Side-chain preferences of a nanobody against EspC

The surface covered by this nanobody is almost entirely helical, and it mixes small and hydrophobic side chains with charged arginines and glutamates. It belongs to the excreted virulence factor EspC (type VII ESX diderm) from Streptosporangiales, of which the sequence used here may be a single domain. All structures and binding effects described are computed predictions, not experimental findings.

Target sequence: MAVEPVRVSMLAQNTRADARRMTEQALRLRDAAVKLRGNPMMPAWFEATVREQISRCMAAAAELEVAAQRMEEHAGDLLGRRRPR

Starting nanobody: QVQLVESGGGSVQAGGSLRLSCAASGNIDDIFLLGWFRQAPGKEREGVAALYPYVGLTYYADSVKGRFTVSLDNAKNTVYLQMNSLKPEDTALYYCAAGRGIPAYPFSSTSDYDYWGQGTQVTVSA

The predicted pose of the binder on its target:
Amino acid sequence: MAVEPVRVSMLAQNTRADARRMTEQALRLRDAAVKLRGNPMMPAWFEATVREQISRCMAAAAELEVAAQRMEEHAGDLLGRRRPR
Amino acid sequence: QVQLVESGGGSVQAGGSLRLSCAASGNIDDIFLLGWFRQAPGKEREGVAALYPYVGLTYYADSVKGRFTVSLDNAKNTVYLQMNSLKPEDTALYYCAAGRGIPAYPFSSTSDYDYWGQGTQVTVSA
Repeated sequence: MAVEPVRVSMLAQNTRADARRMTEQALRLRDAAVKLRGNPMMPAWFEATVREQISRCMAAAAELEVAAQRMEEHAGDLLGRRRPR
Repeated sequence: QVQLVESGGGSVQAGGSLRLSCAASGNIDDIFLLGWFRQAPGKEREGVAALYPYVGLTYYADSVKGRFTVSLDNAKNTVYLQMNSLKPEDTALYYCAAGRGIPAYPFSSTSDYDYWGQGTQVTVSA
């Protein structure tokens, strides 16, 4: 059964949506960490840990966005090999 | 509320170097994404380099990796683009840009950047 270009494009769009959700969560974590700066109740290591997790999350999201872009290009190539609609 | 002023453009021979500066002023507390874009005549504006200051992540277009370096001087609120081993293909109007969000990939859309400078011309002769 052949893979339809529309299905490839839909997967790419879902992947982009996931990448955006990851960076939205990263933004919320950063906002929380910034609001807690200087709070004596917070462990000294807290913001450094948050920065590291956000960095990892953003790097992964960027990789997903690039992968999705390549999937969209692939779907477009498949449509170009088929007759125009 | 945020103003960006580029400087440091000019003419240089291939193989040369230039350092662009982008001075930021105004309410910059909300700025989490800093970028350099360029536009050559007859081409679309393209991302060159980007930096997320909070986490220290940097991104580069493939065409400039290993030759260009983006950095930030927090004390001066100034973003730099060090351009080495310049090629005629690097000739373009270079723009500094700043955004309040953290997109998944910093070069996906210019709409991710809320503030733009006027641009500084870089011309690289063979």

Residues are numbered sequentially along each chain, without an antibody numbering scheme. In the starting model, the binder meets the target through Phe32 in CDR1, Tyr52, Tyr54, Val55, Leu57 and Tyr59 in CDR2, and Ile102, Ala104, Tyr105 and Ser108 in CDR3. Each trial makes one swap in the best design so far, called the template.

1. Val55Asn replaces a CDR2 valine that rests against target Ile54, Ser55 and Met58. Relative to the template, the swap greatly weakens the predicted association. The variant cannot be placed reliably, so its contacts are unknown, but a polar amide probably suits this largely hydrophobic patch poorly.

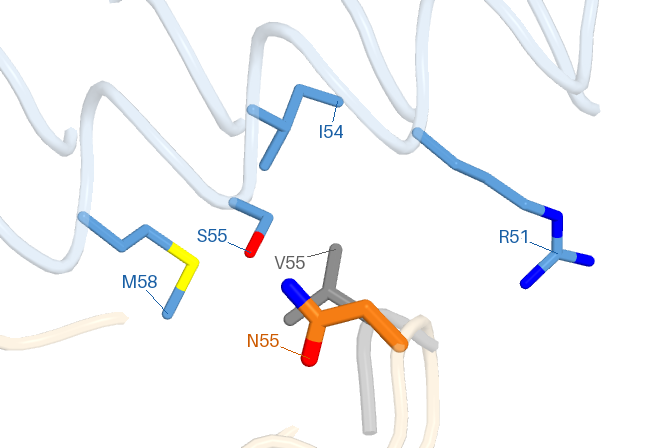
Val55Asn laid onto the template's pose, with the old side chain in gray, the new in orange, and target Arg51, Ile54, Ser55 and Met58 in blue. Here and below, any dashes link polar atoms that lie close in one sampled model; the discussion ignores those that don't recur across predictions.

2. Leu57Trp enlarges a CDR2 residue that lies on target Ser55 and Met58. With it installed, the nanobody is expected to be an inferior binder. No dependable arrangement emerges, and the indole may be too bulky for the space leucine occupies.

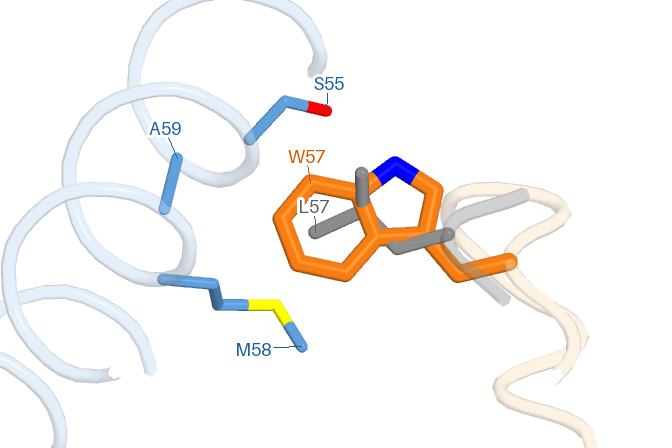
Leu57Trp with target Ser55, Met58 and Ala59.

3. Tyr52Trp alters the CDR2 ring that contacts target Met58. The modelled consequence for complex formation is a large loss. The binding mode is uncertain, though a fused ring system plausibly fits less well against the methionine than a single ring.

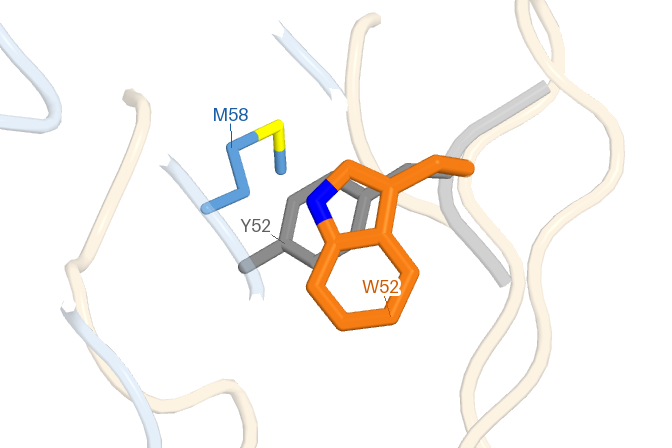
Tyr52Trp superposed on the template's pose, beside target Met58.

4. Leu57Val shortens the binder side chain touching target Ser55 and Met58. Compared with the template, the computed association is much weaker. There is no trustworthy structure to inspect, but valine may lack the reach of leucine despite being hydrophobic.

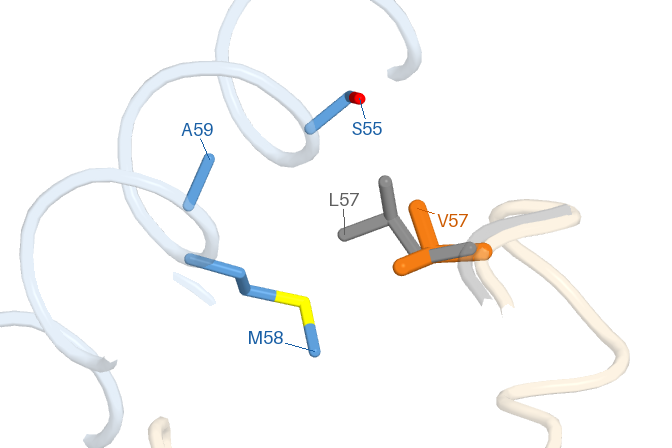
Leu57Val superposed on the template's pose, with target Ser55, Met58 and Ala59.

5. Tyr54Arg replaces a CDR2 tyrosine that lies against target Arg30 and Arg51, with a hydrogen bond to Glu47 and a backbone hydrogen bond to Arg51. The result is predicted to be a far inferior binder. Its position is unresolved, and a likely cause is the exchange of a flat ring for a positive charge among target arginines.

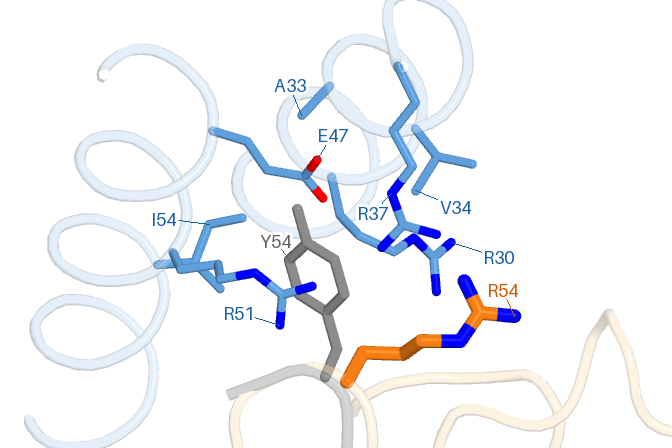
Tyr54Arg laid onto the template's pose, with target Arg30, Arg37, Glu47 and Arg51.

6. Tyr105Val changes a CDR3 residue covering target Glu65 and Val66. The predicted effect on complex formation is a loss. The new contacts cannot be assigned with confidence, but valine presumably covers less of the helix than the ring does.

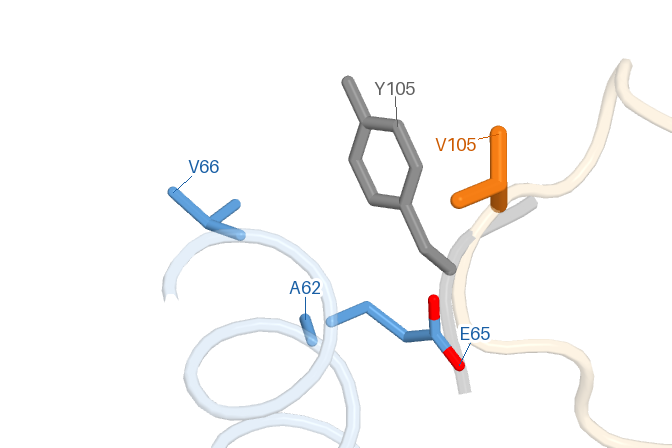
Tyr105Val with target Ala62, Glu65 and Val66.

7. Pro103Gly replaces a CDR3 proline that only grazes target Thr23. Relative to the template, it strengthens the modelled association and is carried forward. Glycine merely brushes target Thr23 and Met58, while binder Phe32 gains contact with Met58 and binder Ile102 leaves Leu27 and Met58. The benefit may come from a freer backbone that lets the loop resettle.

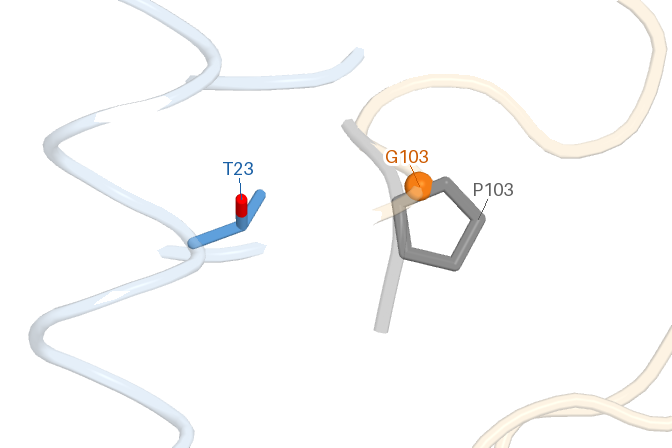
Pro103Gly beside target Thr23.

8. Tyr105Asn replaces the binder ring that now spans target Ala62, Glu65 and Val66. With this swap, the nanobody is expected to bind less well. Asparagine makes no lasting contact and the binder shifts: its Arg100 and Ile102 gain contacts, while its Phe32 and Tyr54 lose some. Together with the valine result, this suggests that the large ring helps fix the binder's orientation.

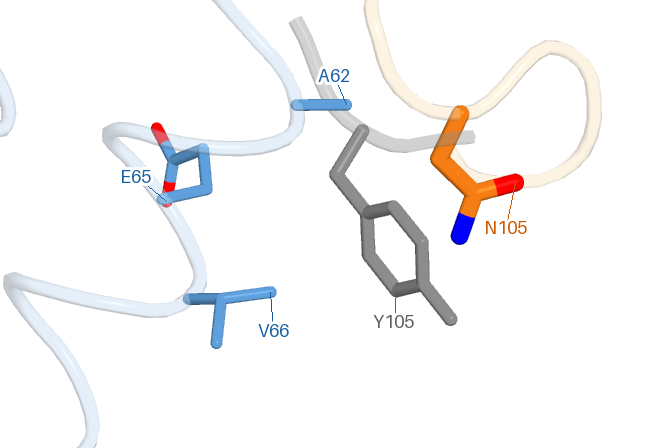
Tyr105Asn with target Ala62, Glu65 and Val66.

9. Tyr52Phe removes the hydroxyl from the binder ring on target Met58. The computed consequence for the complex is a large loss. Phenylalanine still meets Met58 and binder Ile102 regains target Leu27, but binder Leu57 leaves target Ser55 and binder Ser108 loses its hydrogen bond to target Glu65. The cost in this template therefore appears to be indirect.

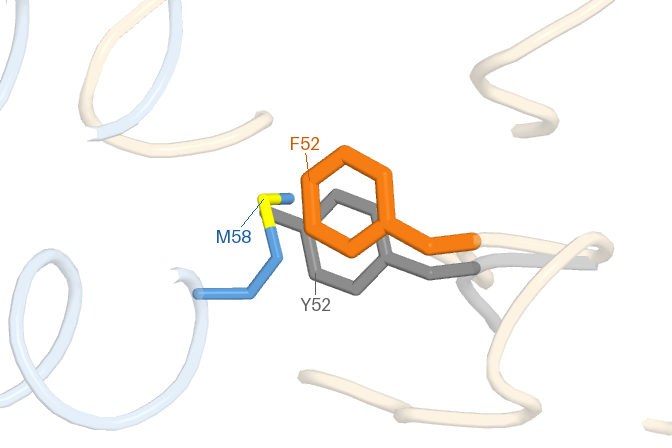
Tyr52Phe beside target Met58.

10. Pro106Phe changes a CDR3 proline that has no persistent contact with the target. Against the template, it sharply weakens the predicted association. No reliable placement is found, and the proline may matter because it shapes the loop next to binder Tyr105.

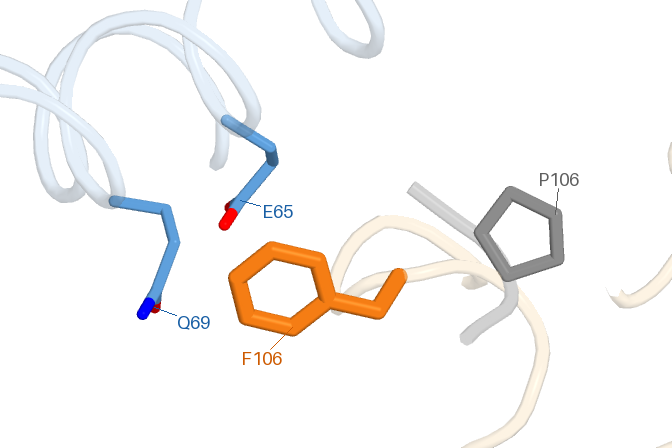
Pro106Phe with target Glu65 and Gln69.

11. Tyr54Val replaces the binder tyrosine now set among target Arg30, Glu47, Arg51 and Ile54, with both its hydrogen bonds in place. This variant is modelled as a far poorer binder. Its geometry is uncertain, but valine offers neither a broad ring nor a hydroxyl, which probably accounts for the loss.

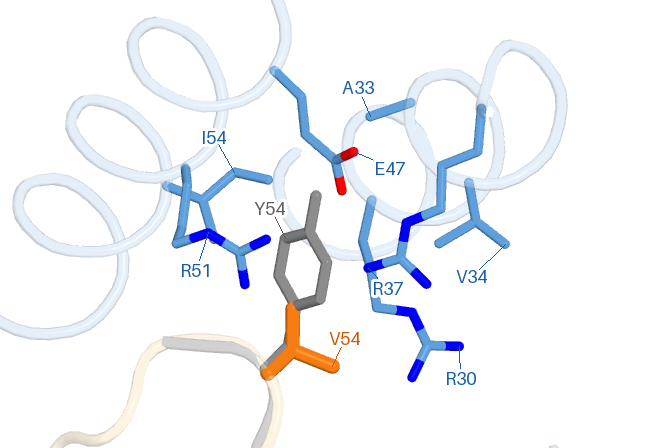
Tyr54Val laid onto the template's pose, with target Arg30, Glu47, Arg51 and Ile54.

12. Ala104Arg lengthens a CDR3 residue lying against target Ala19, Ala61 and Glu65. For complex formation, the prediction is a large loss. No convincing structure results, and the site may be too tight for arginine, even with a glutamate nearby.

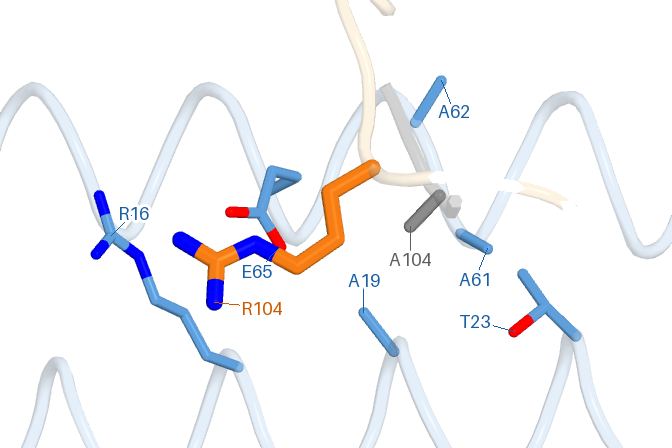
Ala104Arg laid onto the template's pose, with target Arg16, Ala19, Ala61 and Glu65.

13. Tyr54Phe keeps the binder ring between the target arginines and removes the hydroxyl, the group able to bond with target Glu47. Relative to the template, the computed association is greatly weakened. The variant has no well-defined position, but since only the hydroxyl differs, its hydrogen bonding is likely to matter here.

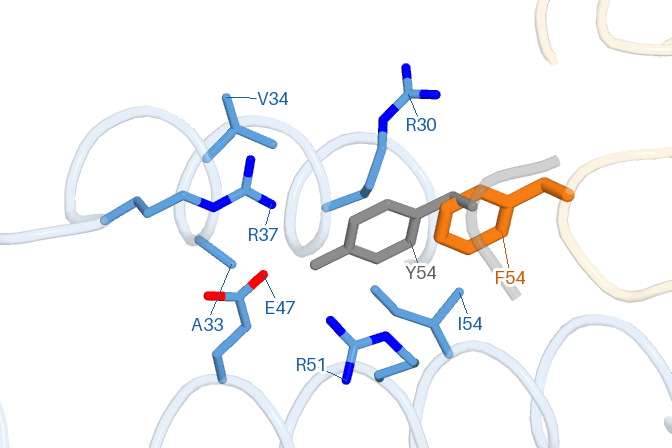
Tyr54Phe with target Arg30, Glu47, Arg51 and Ile54.

14. Ile102Arg replaces a CDR3 isoleucine that now rests on target Glu24. With it installed, the nanobody is predicted to be a superior binder, and it becomes the template. Arginine only skims target Thr23 and Leu27. Binder Tyr54, Val55 and Ala104 gain target Val34, Met58 and Thr23, respectively, while binder Phe32 leaves Leu27 and Met58 and binder Tyr54 leaves Ile54. A positive charge may suit the neighbourhood of Glu24, but no salt bridge to it appears, and the contacts do not clearly explain the gain.

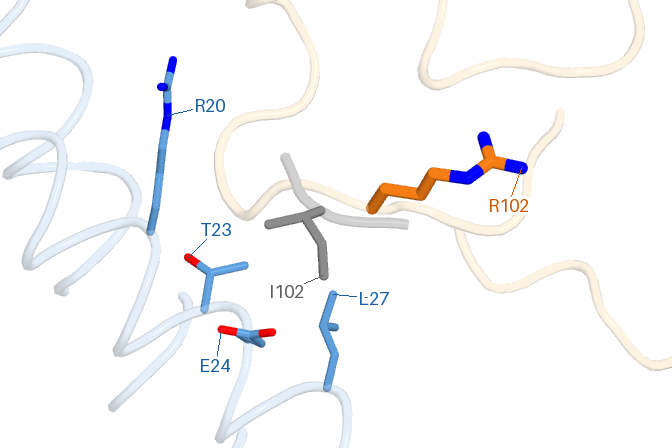
Ile102Arg with target Arg20, Thr23, Glu24 and Leu27.

15. Pro106Phe is made in the new template, where the binder's proline still lacks a stable target contact. The modelled effect on complex formation is a large loss. Phenylalanine reaches target Val66 and the binder's Phe32 and Tyr54 recover earlier contacts, but its Tyr54, Val55 and Ala104 lose target Val34, Met58 and Ala61, respectively. A change in loop shape plausibly outweighs the added contacts.

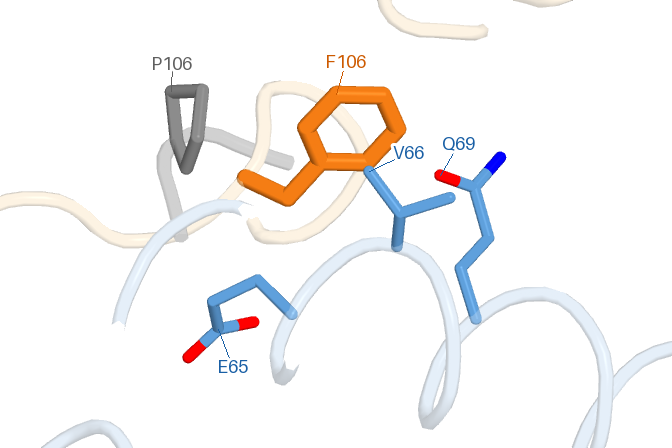
Pro106Phe, with the template laid onto the variant's pose, near target Glu65, Val66 and Gln69.

16. Phe32Leu replaces the CDR1 ring lying on target Arg30 and Val34. Compared with the template, it weakens the predicted association. Leucine contacts target Leu27 instead, and binder Ala104 loses target Met58. An aromatic face probably spans the arginine and valine better than a branched chain.

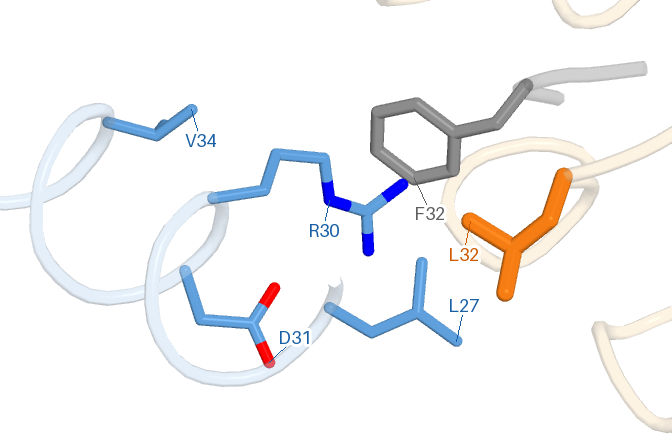
Phe32Leu with target Leu27, Arg30, Asp31 and Val34.

17. Tyr54Arg is made with the binder tyrosine now touching target Arg30, Val34, Arg37 and Arg51 and hydrogen-bonded to Glu47. The nanobody is expected to be a far inferior binder. As in trial 5, it cannot be positioned with confidence, consistent with repulsion from the surrounding arginines.

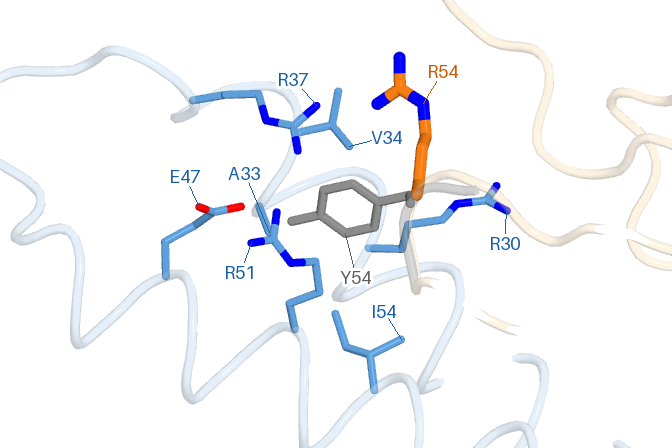
Tyr54Arg superposed on the template's pose, with target Arg30, Val34, Arg37, Glu47 and Arg51.

18. Leu57Gln puts an amide where the binder's leucine meets target Met58 and Ala59. The computed consequence for the complex is a loss. Glutamine makes only glancing contact with these residues and target Ser55, and among other rearrangements binder Ala104 leaves target Thr23 and Met58. Taken with tryptophan and valine, this suggests a preference for a medium-sized hydrophobic chain.

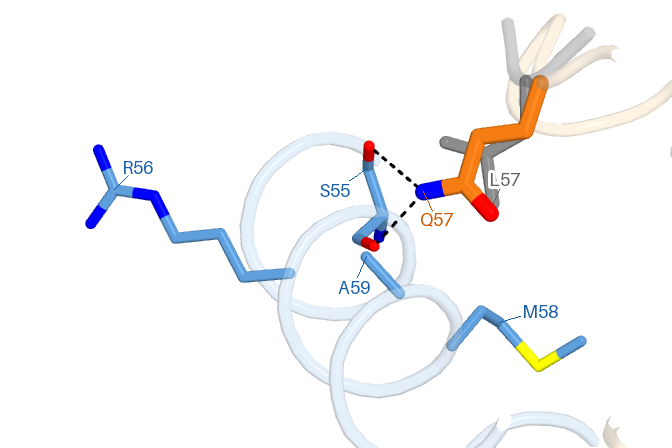
Leu57Gln with target Ser55, Arg56, Met58 and Ala59.

19. Tyr52Phe removes the hydroxyl from the binder ring on target Met58, this time in the template carrying Arg102. It strengthens the predicted association and is kept. The ring still contacts Met58, so the contacts do not explain the gain. Because the templates here and in trial 9 differ only by Ile102Arg, the effect of this CDR2 swap appears to depend on CDR3.

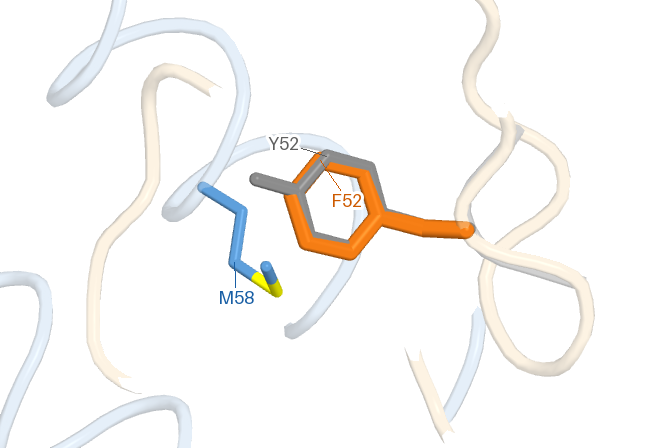
Tyr52Phe with target Met58.

The best design is Tyr52Phe/Ile102Arg/Pro103Gly. It is predicted to bind far better than the starting nanobody, and its interface is modelled with moderate confidence.

Final nanobody: QVQLVESGGGSVQAGGSLRLSCAASGNIDDIFLLGWFRQAPGKEREGVAALFPYVGLTYYADSVKGRFTVSLDNAKNTVYLQMNSLKPEDTALYYCAAGRGRGAYPFSSTSDYDYWGQGTQVTVSA

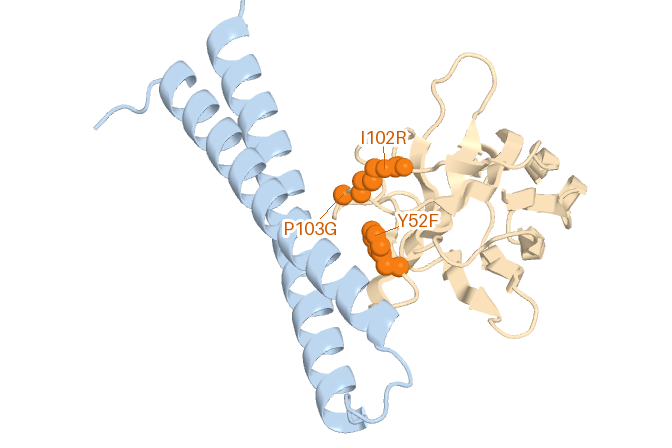
The whole final complex, with the target in pale blue, the binder in pale orange and the side chains that differ from the start as orange spheres.

Against this target, the predictions favor a closely fitted hydrophobic cluster around target Met58, made of binder Val55, Leu57 and a single aromatic ring at position 52, where phenylalanine is preferred only in the Arg102 template. They favor tyrosine at binder position 54, among target Arg30, Val34, Arg37 and Arg51, although its hydrogen bond to Glu47 is not evident in the final model. Aromatic rings also suit binder position 32, over target Arg30 and Val34, and position 105, over target Ala62, Glu65 and Val66. Binder Tyr59 on target Ala62, the salt bridge from binder Arg100 to target Asp31 and the hydrogen bond from binder Ser108 to target Glu65 add to the modelled interface, but no swap tests them.

In CDR3, the predictions favor arginine at 102, glycine at 103, a small alanine at 104 and proline at 106, so residues that scarcely meet the target still matter. They disfavor arginine at binder positions 54 and 104, polar amides at 55 and 57, tryptophan at 52 and 57, phenylalanine at 106, and smaller side chains at 32, 54, 57 and 105.